# A nanobody against a cyanobacterial L,D-transpeptidase

A tryptophan on one strand of this L,D-transpeptidase from Cyanophyceae offers a binder both a broad aromatic face and a hydrogen-bond donor. The site also includes methionines, glutamines, an aspartate and an arginine. Every structure and binding effect described here comes from computation, and none is measured.

Target sequence: MTMRITIDLSDRRLTLYQGDTILHSYPIAVGREGWQTPTGEFEVQQMVQDPAWMNPFTREVIDGGHPRNPLGSYWIGFWTDGTNWVGMHGTPNPETVGTAASHGCIRLYNDDIQALFAQVRMGTPVTVVP

Starting nanobody (VHH): QVQLVESGGGLVQAGGSLRLSCAASGRTSSILTNGWFRQAPGKEREFVAAIFWNGGITYYADSVKGRFTISRDNAKNTVYLQMNSLKPEDTAVYYCAASKVVNYPGDERAYAYWGQGTQVTVSS

Folding the sequences together gives this model.
Amino acid sequence: MTMRITIDLSDRRLTLYQGDTILHSYPIAVGREGWQTPTGEFEVQQMVQDPAWMNPFTREVIDGGHPRNPLGSYWIGFWTDGTNWVGMHGTPNPETVGTAASHGCIRLYNDDIQALFAQVRMGTPVTVVP
Amino acid sequence: QVQLVESGGGLVQAGGSLRLSCAASGRTSSILTNGWFRQAPGKEREFVAAIFWNGGITYYADSVKGRFTISRDNAKNTVYLQMNSLKPEDTAVYYCAASKVVNYPGDERAYAYWGQGTQVTVSS
């Protein structure tokens, strides 16, 4: 049985499956109107602990582990347009989890992304549904 | 502190091939992306190729797609740039670089560590 991830944008839930068995379900923040998270069939292509973050407007870099890093302590990337990436990550702002508040990325509580990161691997299927 | 040392540059005829190497040493565990950039005389430094450490995802400038291949040997902490079908416009100093960020592999500001460069000259 291989792991797979389903992201339900309308329910704002991420579900981790082992085969057809639900292992965990996590609340998530998703992209807001005008910044919708891409839907479709993808796979995990990046996995990074303590990712550094580059501000897309100023191009300044915030080091991994910094309290103001918007990615938190874990990053799992699954979609790119060749320049930017969309993925699953933690947050310094847990109050936004469960809402449509992001610019396309999937935010989880920090403990939840840590648990997810420990259970998936490169190539894990990611299905994003509306 | 990460040190990057390029090698493999030289003179080659148009249509020929070269393989550049970039050996990394020091505290390499924080490196997520290795990149190659190049600078011809009188021009700005431009992106050539990048490789993400985990999973081997690669990125190429349009001008080198299909001719250049970036690869990484994790056991040796070495990144390679295989350059085929070389053209005179590929003549430049080639720089190896390393980044700690997950995004923007084509933006040199994302790269914290740089080698000293190796000259590639392609004669017509």

Numbering is sequential along each chain, with no antibody scheme. Each mutant is compared with the parent sequence, meaning the best design so far.

At the start, the nanobody's CDR2 meets the tryptophan, Trp85, along with target Gln45, Gln46, Met47 and Met122. CDR1 touches target Val48. CDR3 covers a hydrophobic patch including target Ala52, Met54, Val61 and Trp75, and forms salt bridges to target Asp63 and Arg59.

## The CDR2 edge and the aromatic contacts

Asn54→Leu, in CDR2, is inferior by the score. The binder's asparagine hydrogen-bonds to the backbone of target Met47 and rests against Met122, whereas the mutant cannot be placed reliably on the target. Leucine has no polar group to make that bond, which may matter in this background.

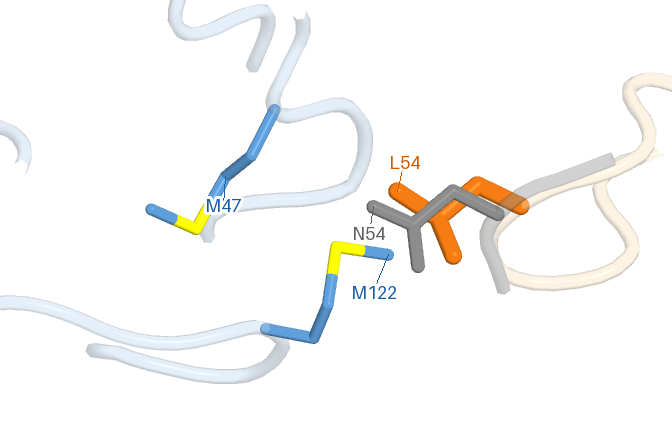
Asn54→Leu beside target Met47 and Met122, with the old side chain gray, the new one orange and target residues blue. Only one of the repeated predictions is pictured each time, with dashes for its possible hydrogen bonds; the text goes by what most predictions agree on, which may be fewer bonds.

Leu32→Met + Asn54→Ile + Ile57→Phe lowers predicted affinity. In the parent, binder Leu32 lies against target Val48, and binder Ile57 against Gln45 and Trp85. The mutant gives up the Asn54 side-chain hydrogen bond and reshapes both nonpolar contacts. Its binding mode is uncertain, and the three effects cannot be separated.

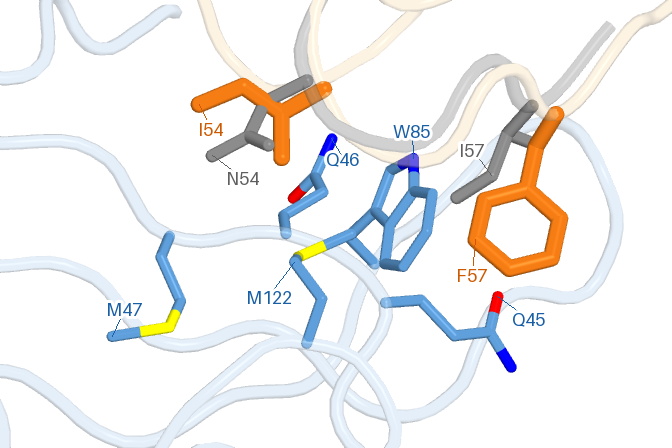
Ile57→Phe and Asn54→Ile with target Gln45, Met47, Trp85 and Met122.

Tyr104→Phe, in CDR3, leaves the score about level. The ring keeps its contacts with target Met54 and Pro56 and adds Thr83, so the hydroxyl seems dispensable here. Next door, binder Asn103 moves its hydrogen bond from the backbone of target Trp85 to that of Met54. The parent is retained.

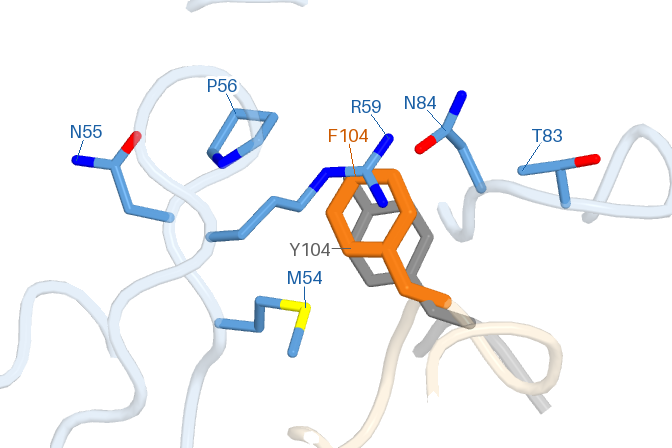
Tyr104→Phe among target Met54, Pro56, Arg59, Thr83 and Asn84.

With Leu32→Ile + Asn54→Phe + Tyr59→Gly, predicted affinity is lower. No dependable model of the complex emerges. The mutations alter the contact with target Val48 and remove two hydrogen-bonding side chains, binder Asn54 (to Met47) and binder Tyr59 (to Trp85). Those losses are a plausible cause, though neither is isolated.

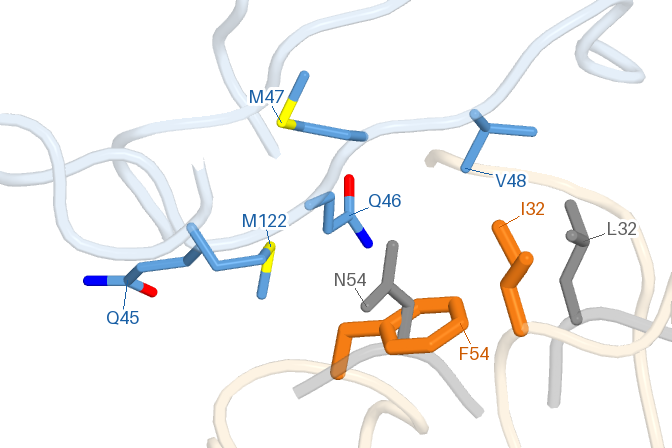
Asn54→Phe and Leu32→Ile near target Gln46, Met47, Val48 and Met122.

Phe52→Tyr, in CDR2, is roughly equal to the parent by the score and is not kept. The phenylalanine lies on target Gln46, while the tyrosine sits against Trp85 and hydrogen-bonds to it. Nonpolar contacts grow elsewhere and binder Arg109 no longer crowds the like charge of target Arg59. However, binder Tyr59 loses its own bond to Trp85, and binder Lys100 its salt bridge to Asp63. Gains and losses appear to cancel.

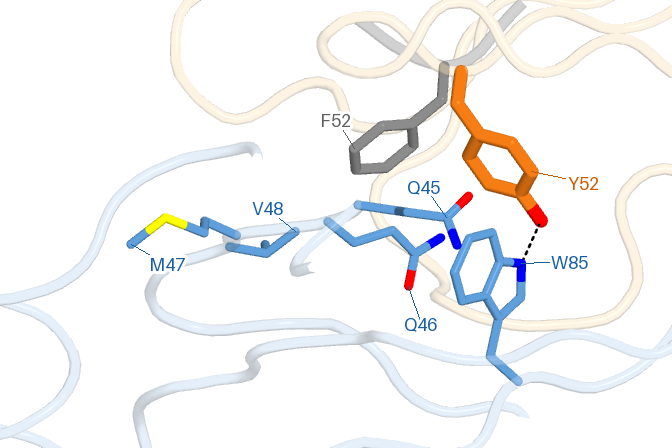
Phe52→Tyr with target Gln46, Val48 and Trp85.

## The charges around CDR3

Tyr59→Arg + Asn103→Asp + Arg109→Pro is inferior by the score. Binder Tyr59 and Asn103 both hydrogen-bond to target Trp85 in the parent, the latter to its backbone, and both become charged. Proline removes the positive charge beside target Arg59 but also constrains the loop. Any relief from repulsion is apparently outweighed, although the mutant's placement is too uncertain to show how.

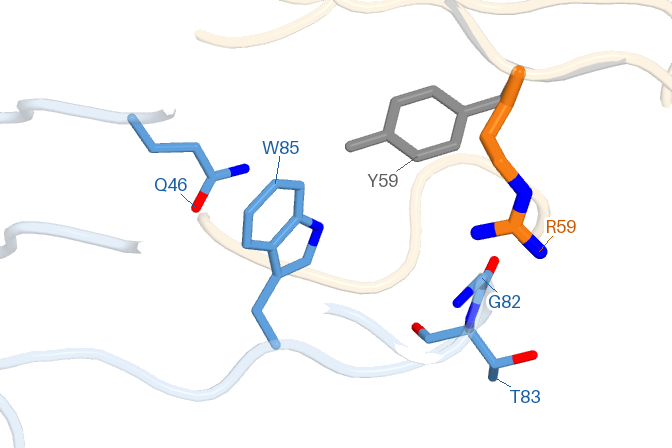
Tyr59→Arg, laid onto the parent's pose, near target Gln46, Gly82, Thr83 and Trp85.

Predicted affinity is lower for Lys100→Glu. The binder's lysine forms a salt bridge with target Asp63, and glutamate would face that carboxylate with another negative charge. Repulsion is a likely explanation, but there is no trustworthy pose in which to check it.

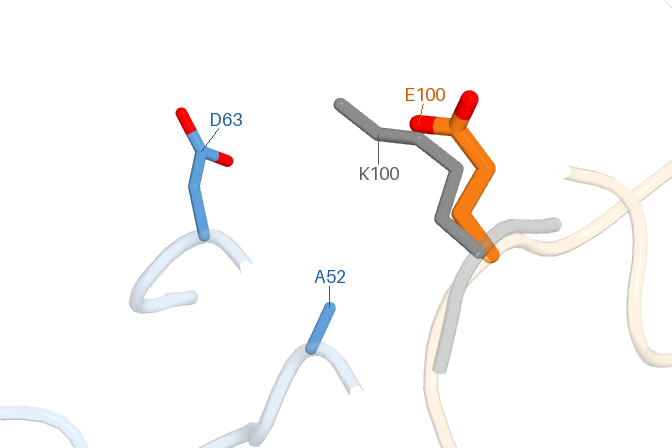
Lys100→Glu with target Ala52 and Asp63.

## CDR1 and the neighboring loops

Leu32→Val is superior by the score and becomes the parent sequence. The shorter side chain still contacts target Val48, and the differences appear elsewhere. Binder Phe52 now lies on Trp85, binder Val102 gains a backbone-to-backbone hydrogen bond with target Ala52, and binder Asn103 switches from the Trp85 backbone to that of target Met54. Less bulk in CDR1 may let the other loops settle more closely.

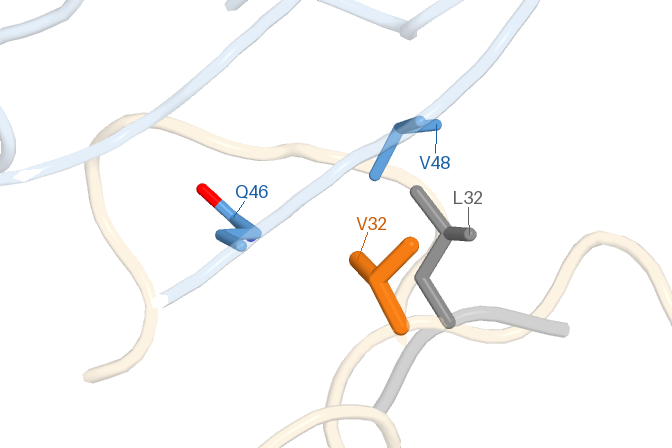
Leu32→Val next to target Gln46 and Val48.

Phe52→Tyr + Asn54→Leu + Tyr104→Phe gives lower predicted affinity. Binder Tyr52 adds a hydrogen bond to Trp85, but Leu54 loses the one to target Met47 and only grazes Met122. In this parent, binder Tyr104 also touches and hydrogen-bonds to target Asn84, whereas Phe104 keeps only Met54 and Pro56. The lost bonds may outweigh the new one.

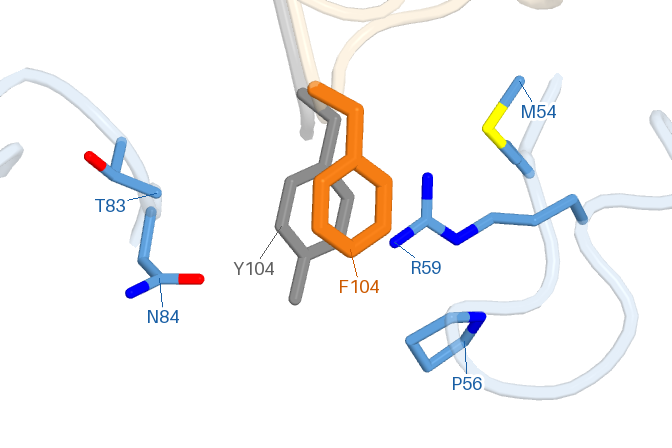
Tyr104→Phe against target Met54 and Pro56, with Arg59, Thr83 and Asn84 nearby.

Phe52→Tyr + Gly55→Ser + Tyr104→Phe gives higher predicted affinity, and all three mutations are carried forward. Binder Tyr52 again bonds to Trp85, and Ser55 rests on target Gln45, which glycine only brushes. Phe104 spreads over target Met54, Pro56, Arg59, Thr83 and Asn84, and its backbone bonds to that of Thr83. Binder Asn103 and Pro105 gain packing on Met54 and Thr83, respectively. The aromatic mutations match those of the previous mutant, so the difference lies in keeping Asn54, adding Ser55, or both.

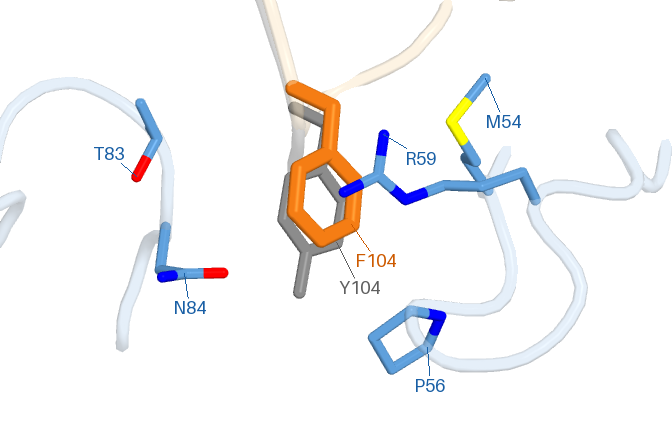
Tyr104→Phe surrounded by target Met54, Pro56, Arg59, Thr83 and Asn84.

## The Ala52 strand and the CDR2 face

Lys100→Ser is far inferior by the score. In this parent, the binder's lysine makes only slight contact with target Ala52. Serine gains a backbone hydrogen bond there, but binder Val102 loses target Pro51 and binder Asn103 loses its packing on Met54. A long, positive side chain may help position CDR3, though the contacts do not fully explain so large a drop.

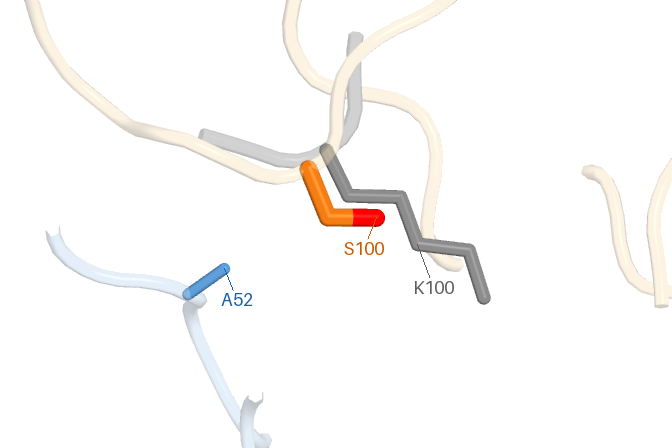
Lys100→Ser beside target Ala52.

Trp53→Arg, in the binder's CDR2, leaves predicted affinity essentially unchanged. Neither side chain holds a steady contact with the target, which probably explains why such different chemistry is tolerated. The parent stays as it is.

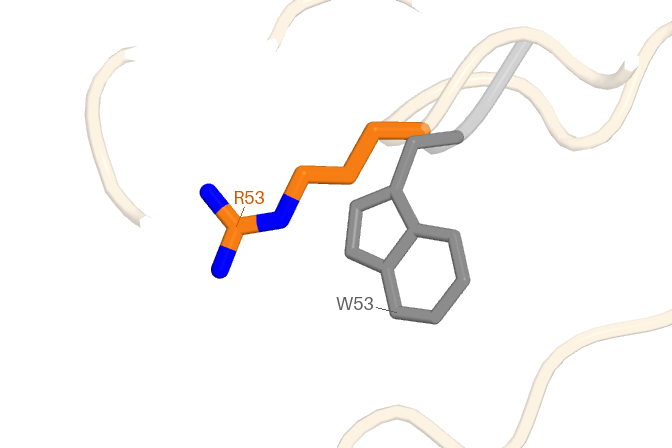
Trp53→Arg, with no target residue close enough to be drawn.

Tyr52→Phe + Ser55→Asn + Ile57→Leu + Val101→Thr ranks as inferior by the score. Binder Phe52 leaves Trp85 for Gln46, and Leu57 loses Gln45 and scarcely reaches Trp85. The more polar Thr101 keeps target Ala52 and Val61 but loses target Trp53 and Met54, while binder Val102 loses Pro51. New hydrogen bonds, from binder Asn55 to the Gln45 backbone and between the backbones of binder Lys100 and target Ala52, seem not to offset the thinner packing.

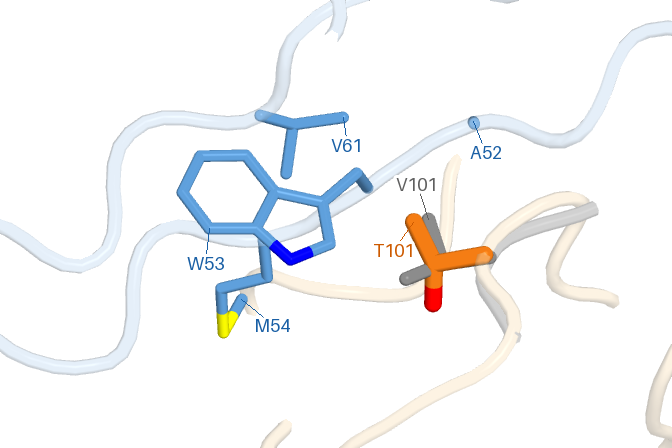
Val101→Thr facing target Ala52, Trp53, Met54 and Val61.

For Thr33→Ala + Trp53→Arg + Asn54→Leu + Lys100→Arg, predicted affinity is higher, and this mutant becomes the parent sequence. Binder positions 33 and 53 have no steady target contact before or after. Arg100 forms a salt bridge with Asp63 and a backbone hydrogen bond with target Ala52, making it a plausible contributor, though it is not tested alone. Leu54 lies on Met122 as the asparagine does. In the design it replaces, Asn54 no longer bonds to Met47, which may be why leucine is now tolerated.

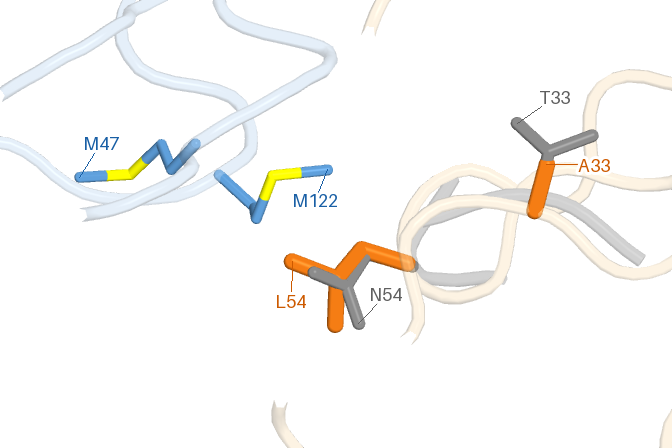
Asn54→Leu and Thr33→Ala, with target Met47 and Met122.

Tyr52→Met + Ser55→Ala + Pro105→Ser has much lower predicted affinity. Binder Met52 still touches Trp85 but loses the tyrosine's hydrogen bond. Ala55 keeps the Gln45 contact, and Ser105, like proline, just skims target Gly82 and Thr83. Binder Asn103 gains contact with target Trp53, but two CDR3 backbone hydrogen bonds disappear, Val102 to Trp85 and Phe104 to Thr83. Losing the aromatic ring, the proline's rigidity, or both may loosen the interface.

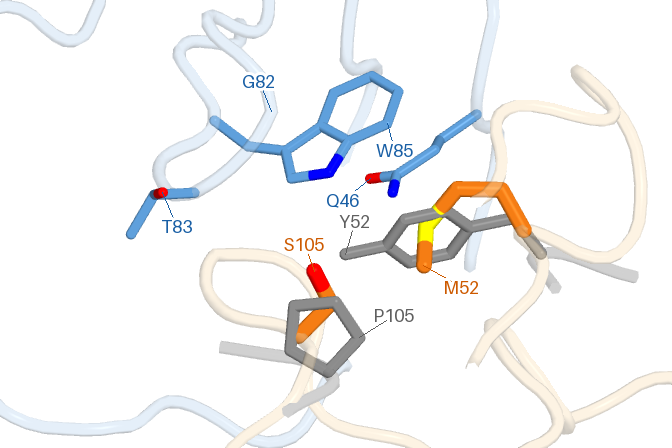
Tyr52→Met and Pro105→Ser near target Gln46, Gly82, Thr83 and Trp85.

## The whole interface

The best design carries Leu32→Val + Thr33→Ala + Phe52→Tyr + Trp53→Arg + Asn54→Leu + Gly55→Ser + Lys100→Arg + Tyr104→Phe. It is far superior to the start by the score, and its interface is predicted with confidence.

Final nanobody: QVQLVESGGGLVQAGGSLRLSCAASGRTSSIVANGWFRQAPGKEREFVAAIYRLSGITYYADSVKGRFTISRDNAKNTVYLQMNSLKPEDTAVYYCAASRVVNFPGDERAYAYWGQGTQVTVSS

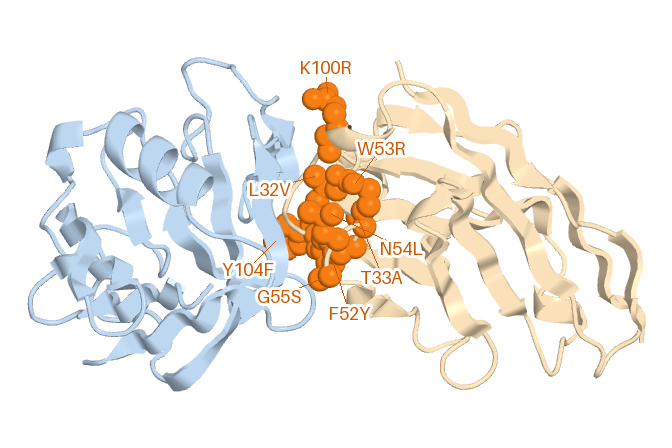
The final complex, with the target pale blue, the binder pale orange and side chains that differ from the start as orange spheres.

The predictions favor a binder that holds target Trp85 with an aromatic hydrogen-bonding residue at 52 and isoleucine at 57, although Tyr52 alone brings no gain. A compact valine at 32 suits target Val48, and serine at 55 fits against Gln45. In CDR3, valines at 101 and 102 cover the hydrophobic patch around target Ala52, and an aromatic ring at 104 lies on Met54 and Pro56, supported by the loop's backbone hydrogen bonds. The favored charges are a long, positive side chain at 100 facing Asp63 and the retained aspartate at 107 facing target Arg59.

The predictions disfavor glutamate or serine at 100, and a nonpolar residue at 54 while asparagine there still bonds to target Met47. Mutants that replace binder Tyr59, Ile57, Val101 or Pro105 also fare worse, but only combinations are tested, so those cautions are tentative. Binder position 53 makes no steady contact and accepts either tryptophan or arginine.